User: What surface of the target does this nanobody cover?

Reply: It covers a mostly helical patch, with both hydrophobic and charged side chains, on a putative nucleic-acid-binding PIN-domain protein from the Rhizobium/Agrobacterium group. Every structure here, and every verdict on binding, comes from computation rather than measurement.

User: These are the sequences, numbered consecutively rather than by an antibody scheme.

Target: MIIFDTNVLLRASLDDDSRQSRIAQKYLAEADQIVIPLYAFCEFVWVMSRSYKLRRETVVSSVLRLTNAGNVICNEEAVEAGLAFFAEGGDFADGVIEFEGRKLGGDTFATFDKEAASIIRAKGRDCLLLDAN

Starting nanobody: QVQLQESGGGLVQPGGSLRLSCAASGSSISNNIVGWYRQVPGKERELVATIFSDGSTLFADSARGRFTISRGNAKNTVYLQMNNLKPEDTAVYYCWSYRMGSGREETWGQGTQVTVSS

Folding the sequences together gives this model.
């Protein structure tokens, strides 16, 4: 099983007609099984949205295409949590962090970020907004 | 196995409204990610709207403010309400559903034509 780092994932997805893009796409299409770690997804989303300034729907579609690939193994529940957070205008990584915290037994997300708190509360979960003044 | 059937497309004048339905059969899509894509001949399918298993929604910039997506009461039907339709909304609209986890499954509907013309 092959593990993709963030750069390989970006090259496979952005198709800039480079040698690295062709190599990454070949492995994505032909490898028996590919593992994409959560941190690679977090970095992928950040680079796509912030550095390449791609629209949110394009970023979501790109992530879903990767998770739908029959040879891709990933933490699908955590990826969906990140996508749902991202869809509400939040940071993908915050959705993943809160999901992972809940899997470890946490029930209250603590943050300085008013937007993150609003999104979590809208989903019916507890959130402690630090320094709320 | 999930099967999707779209309905509600048709011909409408600019400024009009249509409600697309995506009815699932075979198994439940209530916990699936469900989306609407559209395709104009000669172009790739593009995401229009998505509803996630927790009820969160996402819209393409071209749809935001004009379209809404929702699940039916039984949650085996997903609706796309399209208001203030424009000629550039003319496309084949596809319902798309994805189930994550051990029963991973992606399903597309057959598509329904939406035509906005005076």
């Amino acid at each position: 099983m092959i593990i993709f780092d963030t750069n390989v994932l970006l090259r496979a997805s952005l198709d800039d007609d480079s040698r690295q893009s062709r190599i990454a796409q070949k492995y994505l299409a032909e490898a028996d099984q590919i593992v994409i770690p959560l941190y690679a997804f977090c970095e992928f989303v950040w680079v796509m949205s912030r550095s390449y300034k791609l629209r949110r729907e394009t970023v979501v579609s790109s992530v879903l295409r990767l998770t739908n690939a029959g040879n891709v193994i990933c933490n699908e529940e955590a990826v969906e949590a990140g996508l749902a957070f991202f869809a509400e205008g939040g940071d993908f990584a915050d959705g993943v962090i809160e999901f992972e915290g809940r899997k470890l037994g946490g029930d209250t997300f603590a943050t300085f970020d008013k937007e993150a708190a609003s999104i979590i509360r809208a989903k019916g979960r507890d959130c402690l907004l630090l320094d709320a003044n | 196995q999930v099967q999707l059937q779209e309905s509600g497309g048709g011909l409408v004048q600019p400024g009009g409204s249509l409600r697309l339905s995506c009815a699932a059969s075979g198994s439940s899509i209530s916990n699936n990610i469900v989306g609407w894509y559209r395709q104009v001949p000669g172009k790739e399918r593009e995401l229009v709207a998505t509803i996630f298993s927790d009820g969160s929604t996402l819209f393409a910039d071209s749809a935001r403010g004009r379209f809404t997506i929702s699940r039916g009461n039984a949650k085996n039907t997903v609706y796309l309400q399209m208001n203030n339709l424009k000629p550039e909304d003319t496309a084949v609209y596809y319902c798309w559903s994805y189930r994550m986890g051990s029963g991973r499954e992606e399903t597309w509907g057959q598509g329904t034509q939406v035509t906005v013309s005076s």

Each substitution is made in the nanobody and compared with the working design, the best so far. What does p.Ile33His do in CDR1?

Reply: Computed binding goes down sharply. Ile33 rests against the target's Glu80, whereas the histidine variant has no reliable pose. A polar ring may be a poor replacement for a hydrophobic side chain here.

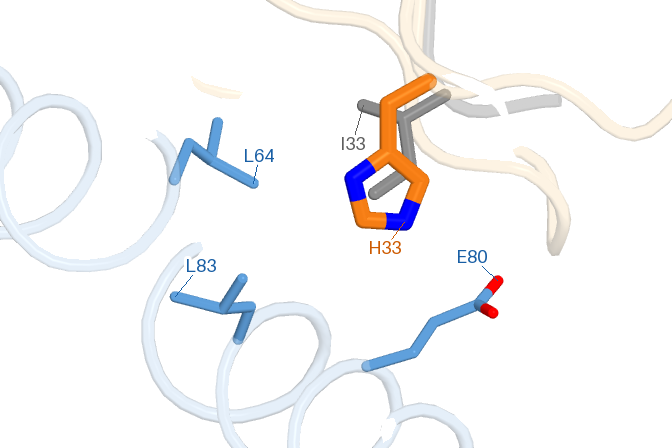
The p.Ile33His site with target Leu64, Glu80 and Leu83; close-ups show the old side chain in gray, the new in orange and target residues in blue. Throughout, dashed lines are the polar contacts of just the one model drawn; the text counts only contacts that most of the models share.

User: And p.Leu58Phe, in CDR2?

Reply: It comes out far ahead in the prediction and becomes the working design. Leu58 lies against target Glu57, Val60 and Ala87; phenylalanine keeps these and reaches Arg56 too. The larger, flat ring probably fills this patch better. Nanobody Leu47 also shifts from target Glu57 to Val60 and Ser61.

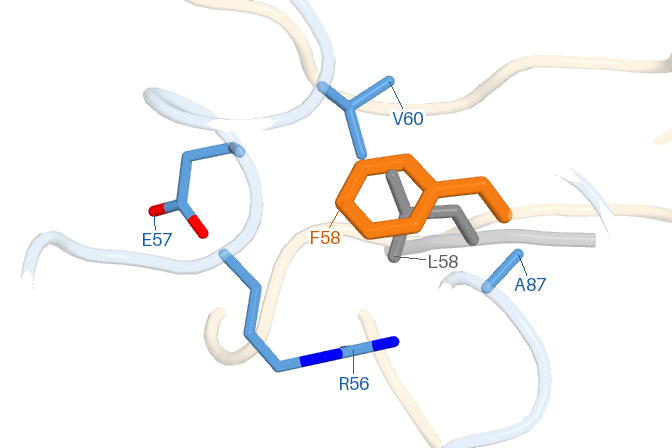
The p.Leu58Phe site with target Arg56, Glu57, Val60 and Ala87.

User: What about p.Ile33Trp?

Reply: The modelled interaction gets much stronger, so Trp33 joins Phe58 in the working design. Where isoleucine meets only target Glu80, tryptophan also covers Leu64 and Thr67, and hydrogen-bonds to Glu80. Its broad ring and NH seem to suit a hydrophobic spot bordered by an acid. The gain comes despite a lost salt bridge between nanobody Asp54 and target Lys123.

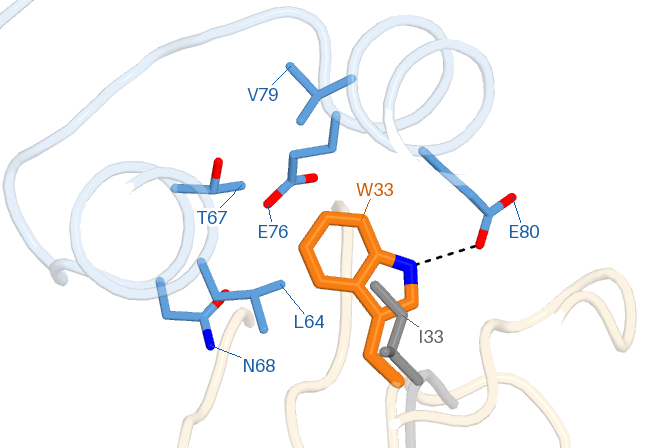
The p.Ile33Trp site with target Leu64, Thr67, Asn68, Glu76, Val79 and Glu80.

User: How does p.Tyr98Gly fare in CDR3?

Reply: Computed binding is about unchanged, and Tyr98 stays. Tyrosine lies against target Asn68 and Glu76, hydrogen-bonding to Glu76 and the Thr67 backbone; glycine only grazes Asn68. New contacts elsewhere, including nanobody Trp33 with target Leu83, may compensate.

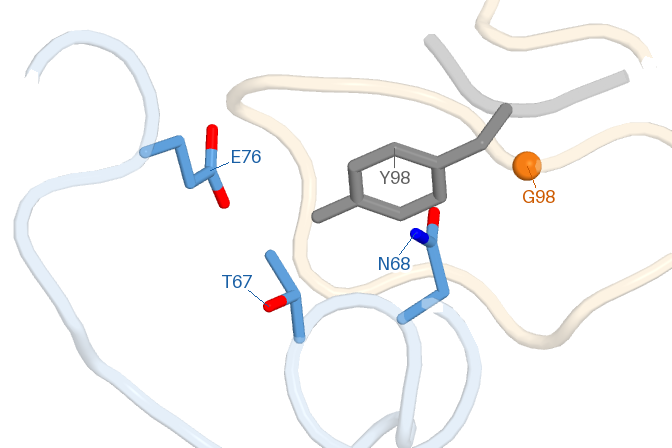
The p.Tyr98Gly site with target Thr67, Asn68 and Glu76.

User: What happens with p.Phe58Leu?

Reply: The predicted effect is strongly negative. Leucine still reaches target Arg56, Val60 and Ala87 but gives up Glu57, and the nanobody's Tyr37 and Leu47 lose packing against target Ser61. The ring's advantage thus holds with Trp33 present.

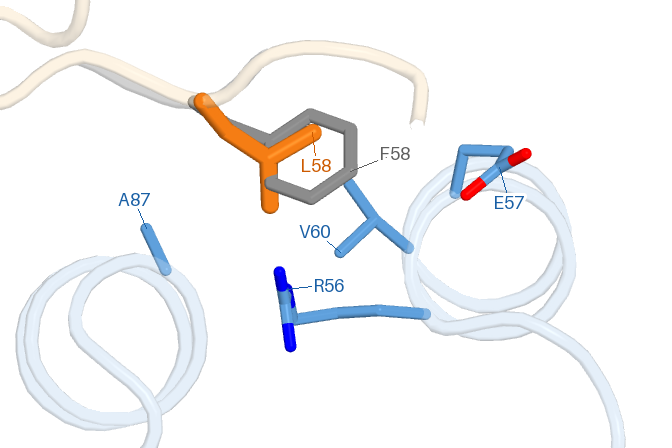
The p.Phe58Leu site with target Arg56, Glu57, Val60 and Ala87.

User: And p.Ser53Gly, in CDR2?

Reply: The prediction is essentially level, and Ser53 is kept. Serine hydrogen-bonds to target Glu80 through both backbone and side chain. Glycine preserves the backbone bond, suggesting that the hydroxyl is dispensable.

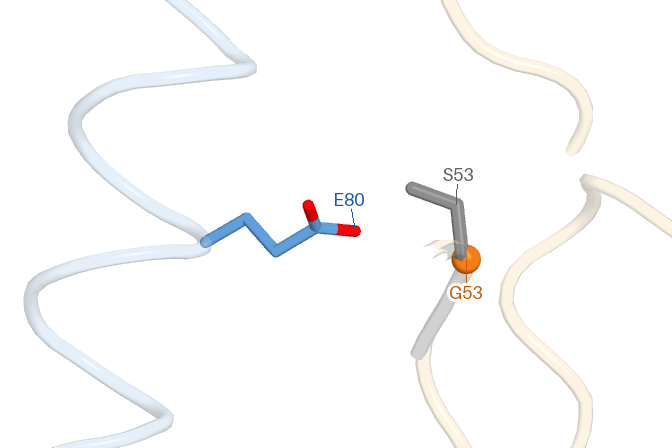
The p.Ser53Gly site with target Glu80.

User: What does p.Trp33Asn do?

Reply: This variant falls far behind in the prediction, with no dependable pose. Asparagine can donate hydrogen bonds but lacks the surface that tryptophan spreads over target Leu64, Thr67 and Glu80. Together with histidine, it suggests that polar groups cannot replace hydrophobic bulk here.

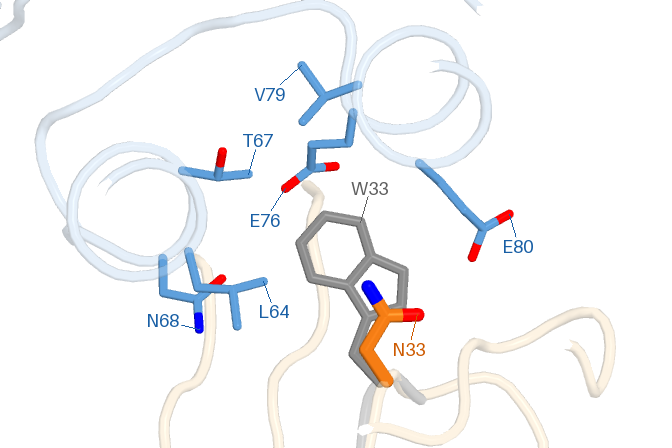
The p.Trp33Asn variant laid onto the earlier design's pose, with target Leu64, Thr67, Asn68, Glu76, Val79 and Glu80.

User: How about p.Phe52Gly, in CDR2?

Reply: Computed binding drops steeply. Phe52 sits against target Glu80 and Leu83, and with glycine the complex cannot be modelled with confidence. Removing the ring probably leaves a gap over Leu83.

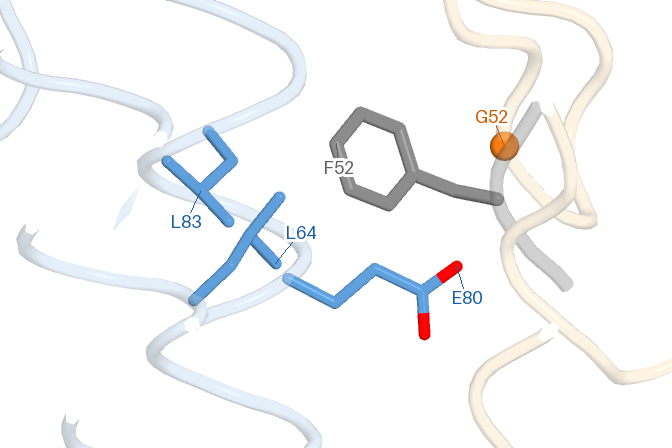
The p.Phe52Gly site with target Leu64, Glu80 and Leu83.

User: And p.Phe58Tyr?

Reply: The modelled interaction gets much weaker, and no convincing pose emerges. Tyrosine adds only a hydroxyl to the ring that meets target Arg56, Glu57, Val60 and Ala87. That group may lack room or a hydrogen-bond partner, though no contacts are available to show it.

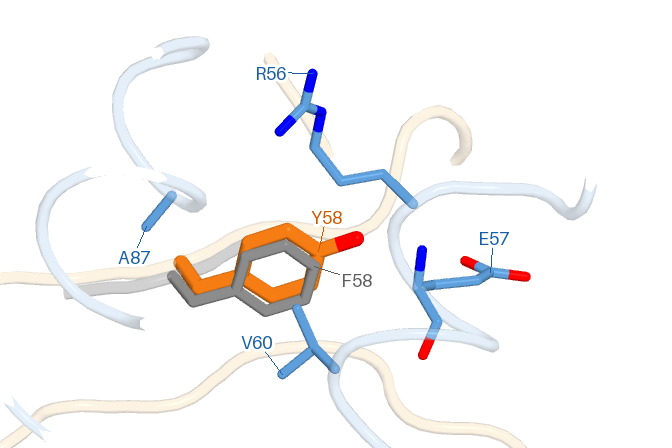
The p.Phe58Tyr site with target Arg56, Glu57, Val60 and Ala87.

User: What is the effect of p.Gly101Ser in CDR3?

Reply: The predicted effect is negative. Both residues make a backbone hydrogen bond to target Glu76, and nanobody Met100 even gains contact with target Glu77. The contacts don't explain the decline; the loop may prefer glycine's backbone freedom.

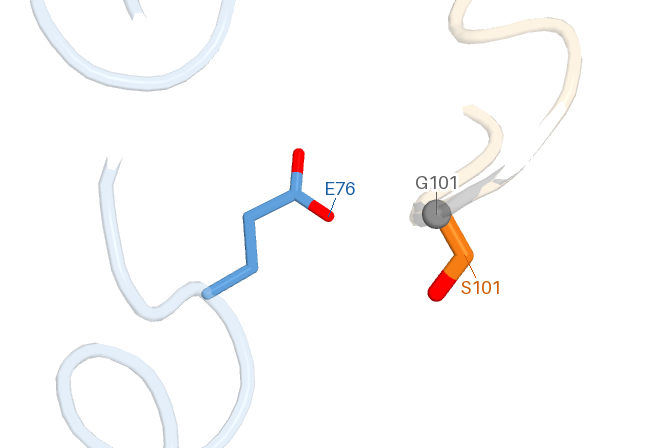
The p.Gly101Ser site with target Glu76.

User: And next door, p.Met100Asp?

Reply: It comes out well behind in the prediction. Methionine leans on target Glu76, while aspartate finds no lasting partner. The hydrogen bonds from nanobody Gly101 to Glu76 and from the Ser53 side chain to target Glu80 also disappear. Repulsion from these glutamates is a plausible cause.

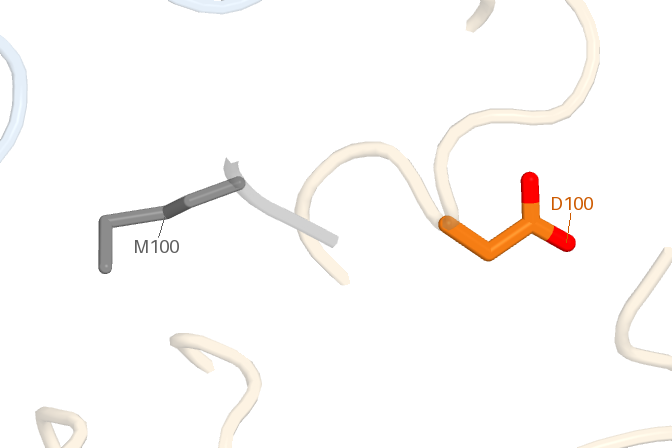
The p.Met100Asp site, with the old binder laid onto the new pose and no target residue near enough to draw.

User: What about p.Thr50Val, in CDR2?

Reply: Computed binding holds about steady, so Thr50 remains. These similarly shaped residues both just brush target Leu64. Nanobody Tyr37 loses its hydrogen bond and packing with target Ser61, apparently at little cost.

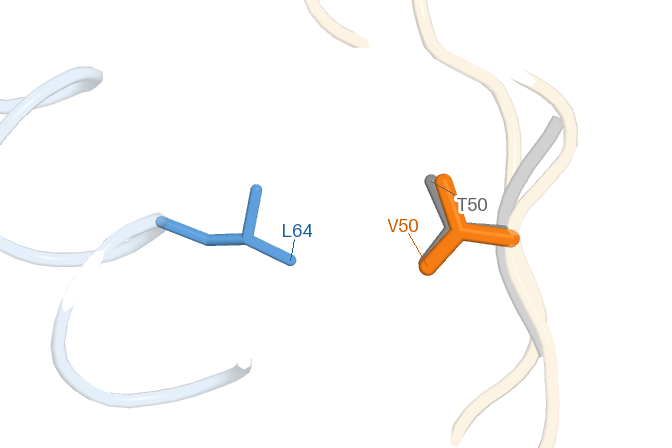
The p.Thr50Val site with target Leu64.

User: How does p.Tyr98Ile compare?

Reply: The modelled interaction is far weaker. Isoleucine keeps contact with target Asn68 but loses tyrosine's hydrogen bonds to Thr67 and Glu76. Glycine lacks those too and is tolerated, so their loss cannot be the whole explanation. The branched side chain may disturb the fit, as nanobody Leu47 also leaves target Leu64.

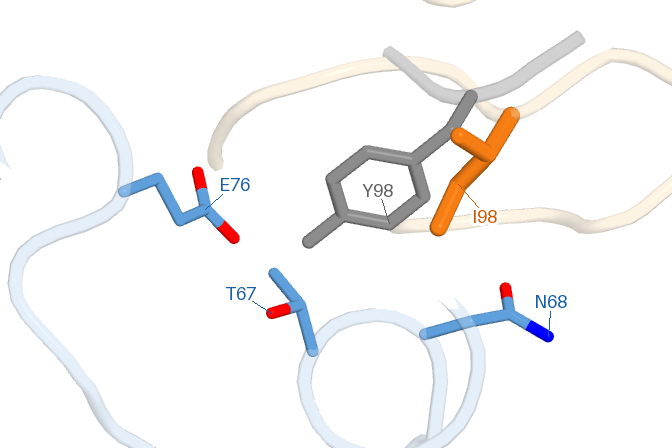
The p.Tyr98Ile site with target Thr67, Asn68 and Glu76.

User: And p.Phe58Gly?

Reply: Computed binding goes a long way down, and the pose becomes uncertain. Glycine has no side chain to replace the ring against target Arg56, Glu57, Val60 and Ala87, presumably leaving that patch uncovered.

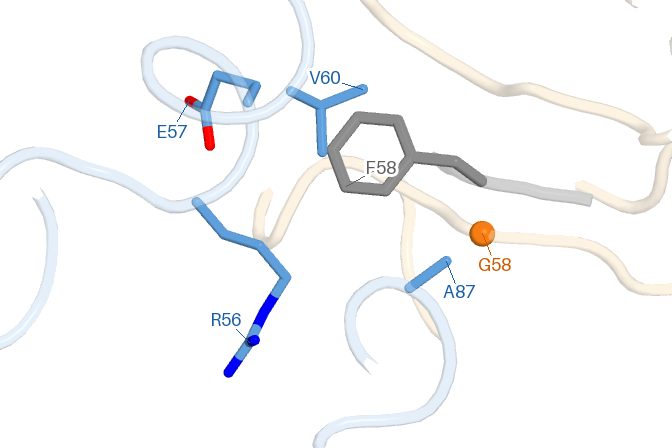
The p.Phe58Gly site with target Arg56, Glu57, Val60 and Ala87.

User: What does p.Phe52Pro do?

Reply: It has a large negative predicted effect and yields no trustworthy pose. Like glycine, proline probably cannot replace phenylalanine's reach to target Glu80 and Leu83. It may also distort the CDR2 backbone.

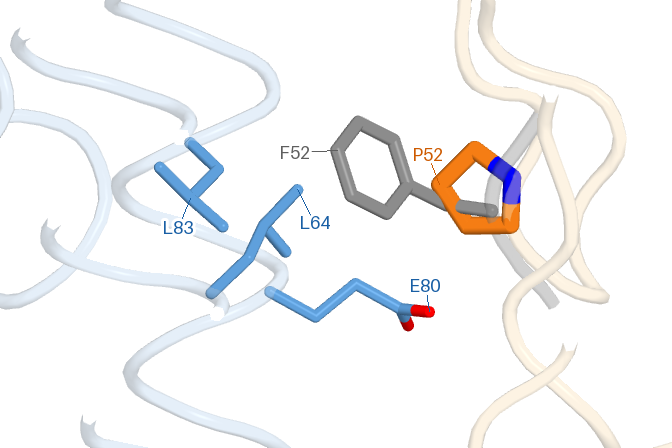
The p.Phe52Pro variant laid onto the earlier design's pose, with target Leu64, Glu80 and Leu83.

User: How about p.Ser56Leu, in CDR2?

Reply: That variant comes out behind in the prediction. Both side chains touch target Ala84, but only serine hydrogen-bonds to Lys123. A small polar group seems better suited beside this lysine.

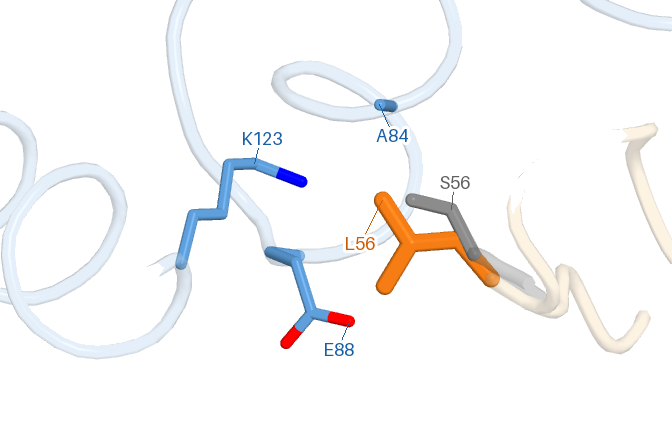
The p.Ser56Leu site with target Ala84, Glu88 and Lys123.

User: And p.Tyr98Arg?

Reply: The predicted effect is roughly neutral, leaving Tyr98 in place. Arginine keeps the hydrogen bond to target Thr67's backbone, adds one to Asn68 and forms a salt bridge with Glu76. Losses elsewhere, such as nanobody Asp61's backbone bond to target Glu57, may offset this, although the glycine result suggests that contacts here simply add little.

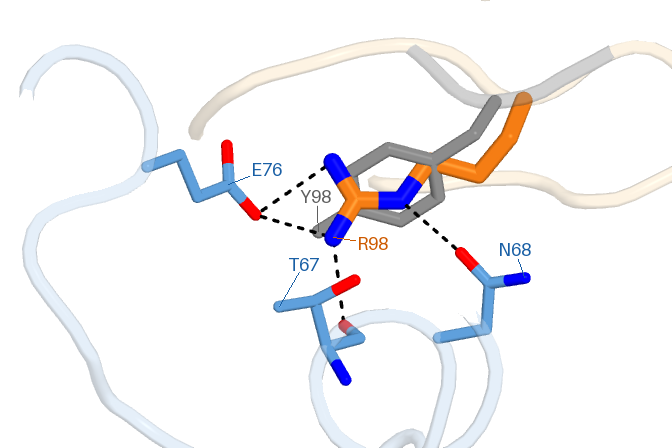
The p.Tyr98Arg site with target Thr67, Asn68 and Glu76.

User: What happens with p.Phe58Asn?

Reply: The modelled interaction weakens greatly, with no well-defined pose. Phenylalanine's packing against target Arg56, Glu57, Val60 and Ala87 is probably beyond a short, polar amide.

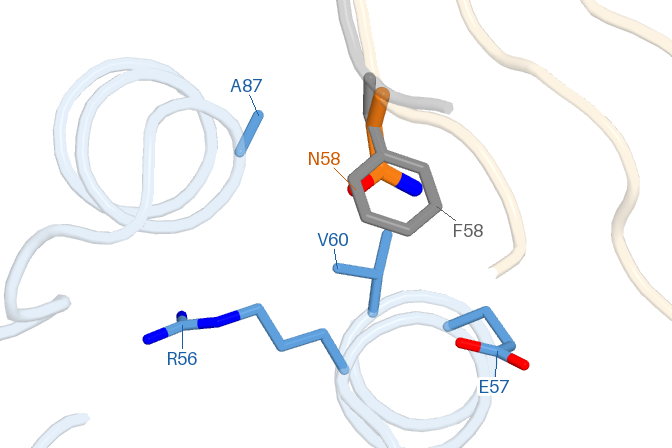
The p.Phe58Asn site with target Arg56, Glu57, Val60 and Ala87.

User: Which design is best overall?

Reply: The one carrying p.Leu58Phe and p.Ile33Trp, which comes out far ahead of the start in the prediction and has a confidently modelled interface.

Final nanobody: QVQLQESGGGLVQPGGSLRLSCAASGSSISNNWVGWYRQVPGKERELVATIFSDGSTFFADSARGRFTISRGNAKNTVYLQMNNLKPEDTAVYYCWSYRMGSGREETWGQGTQVTVSS

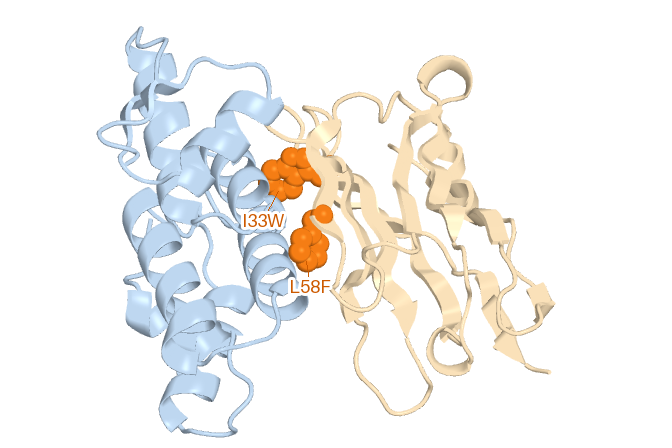
The whole final complex, with the target in pale blue, the nanobody in pale orange and side chains that differ from the start as orange spheres.

User: So what does this target want from a binder?

Reply: The predictions favor aromatic side chains at three nanobody positions, lying against the target's helices. Trp33 covers target Leu64 and Thr67 while hydrogen-bonding to Glu80. Phe52 meets target Glu80 and Leu83, and Phe58 fills the patch around target Val60 and Ala87.

Around these, they favor the nanobody's small, polar Ser56 beside target Lys123, and its uncharged Met100 and flexible Gly101 beside target Glu76. Nanobody positions 50, 53 and 98 are more forgiving, accepting valine, glycine, and glycine or arginine, respectively.

They disfavor smaller or more polar replacements for the three aromatics, even tyrosine at 58, along with leucine at 56, isoleucine at 98, serine at 101 and a negative charge at 100, near the target's glutamates.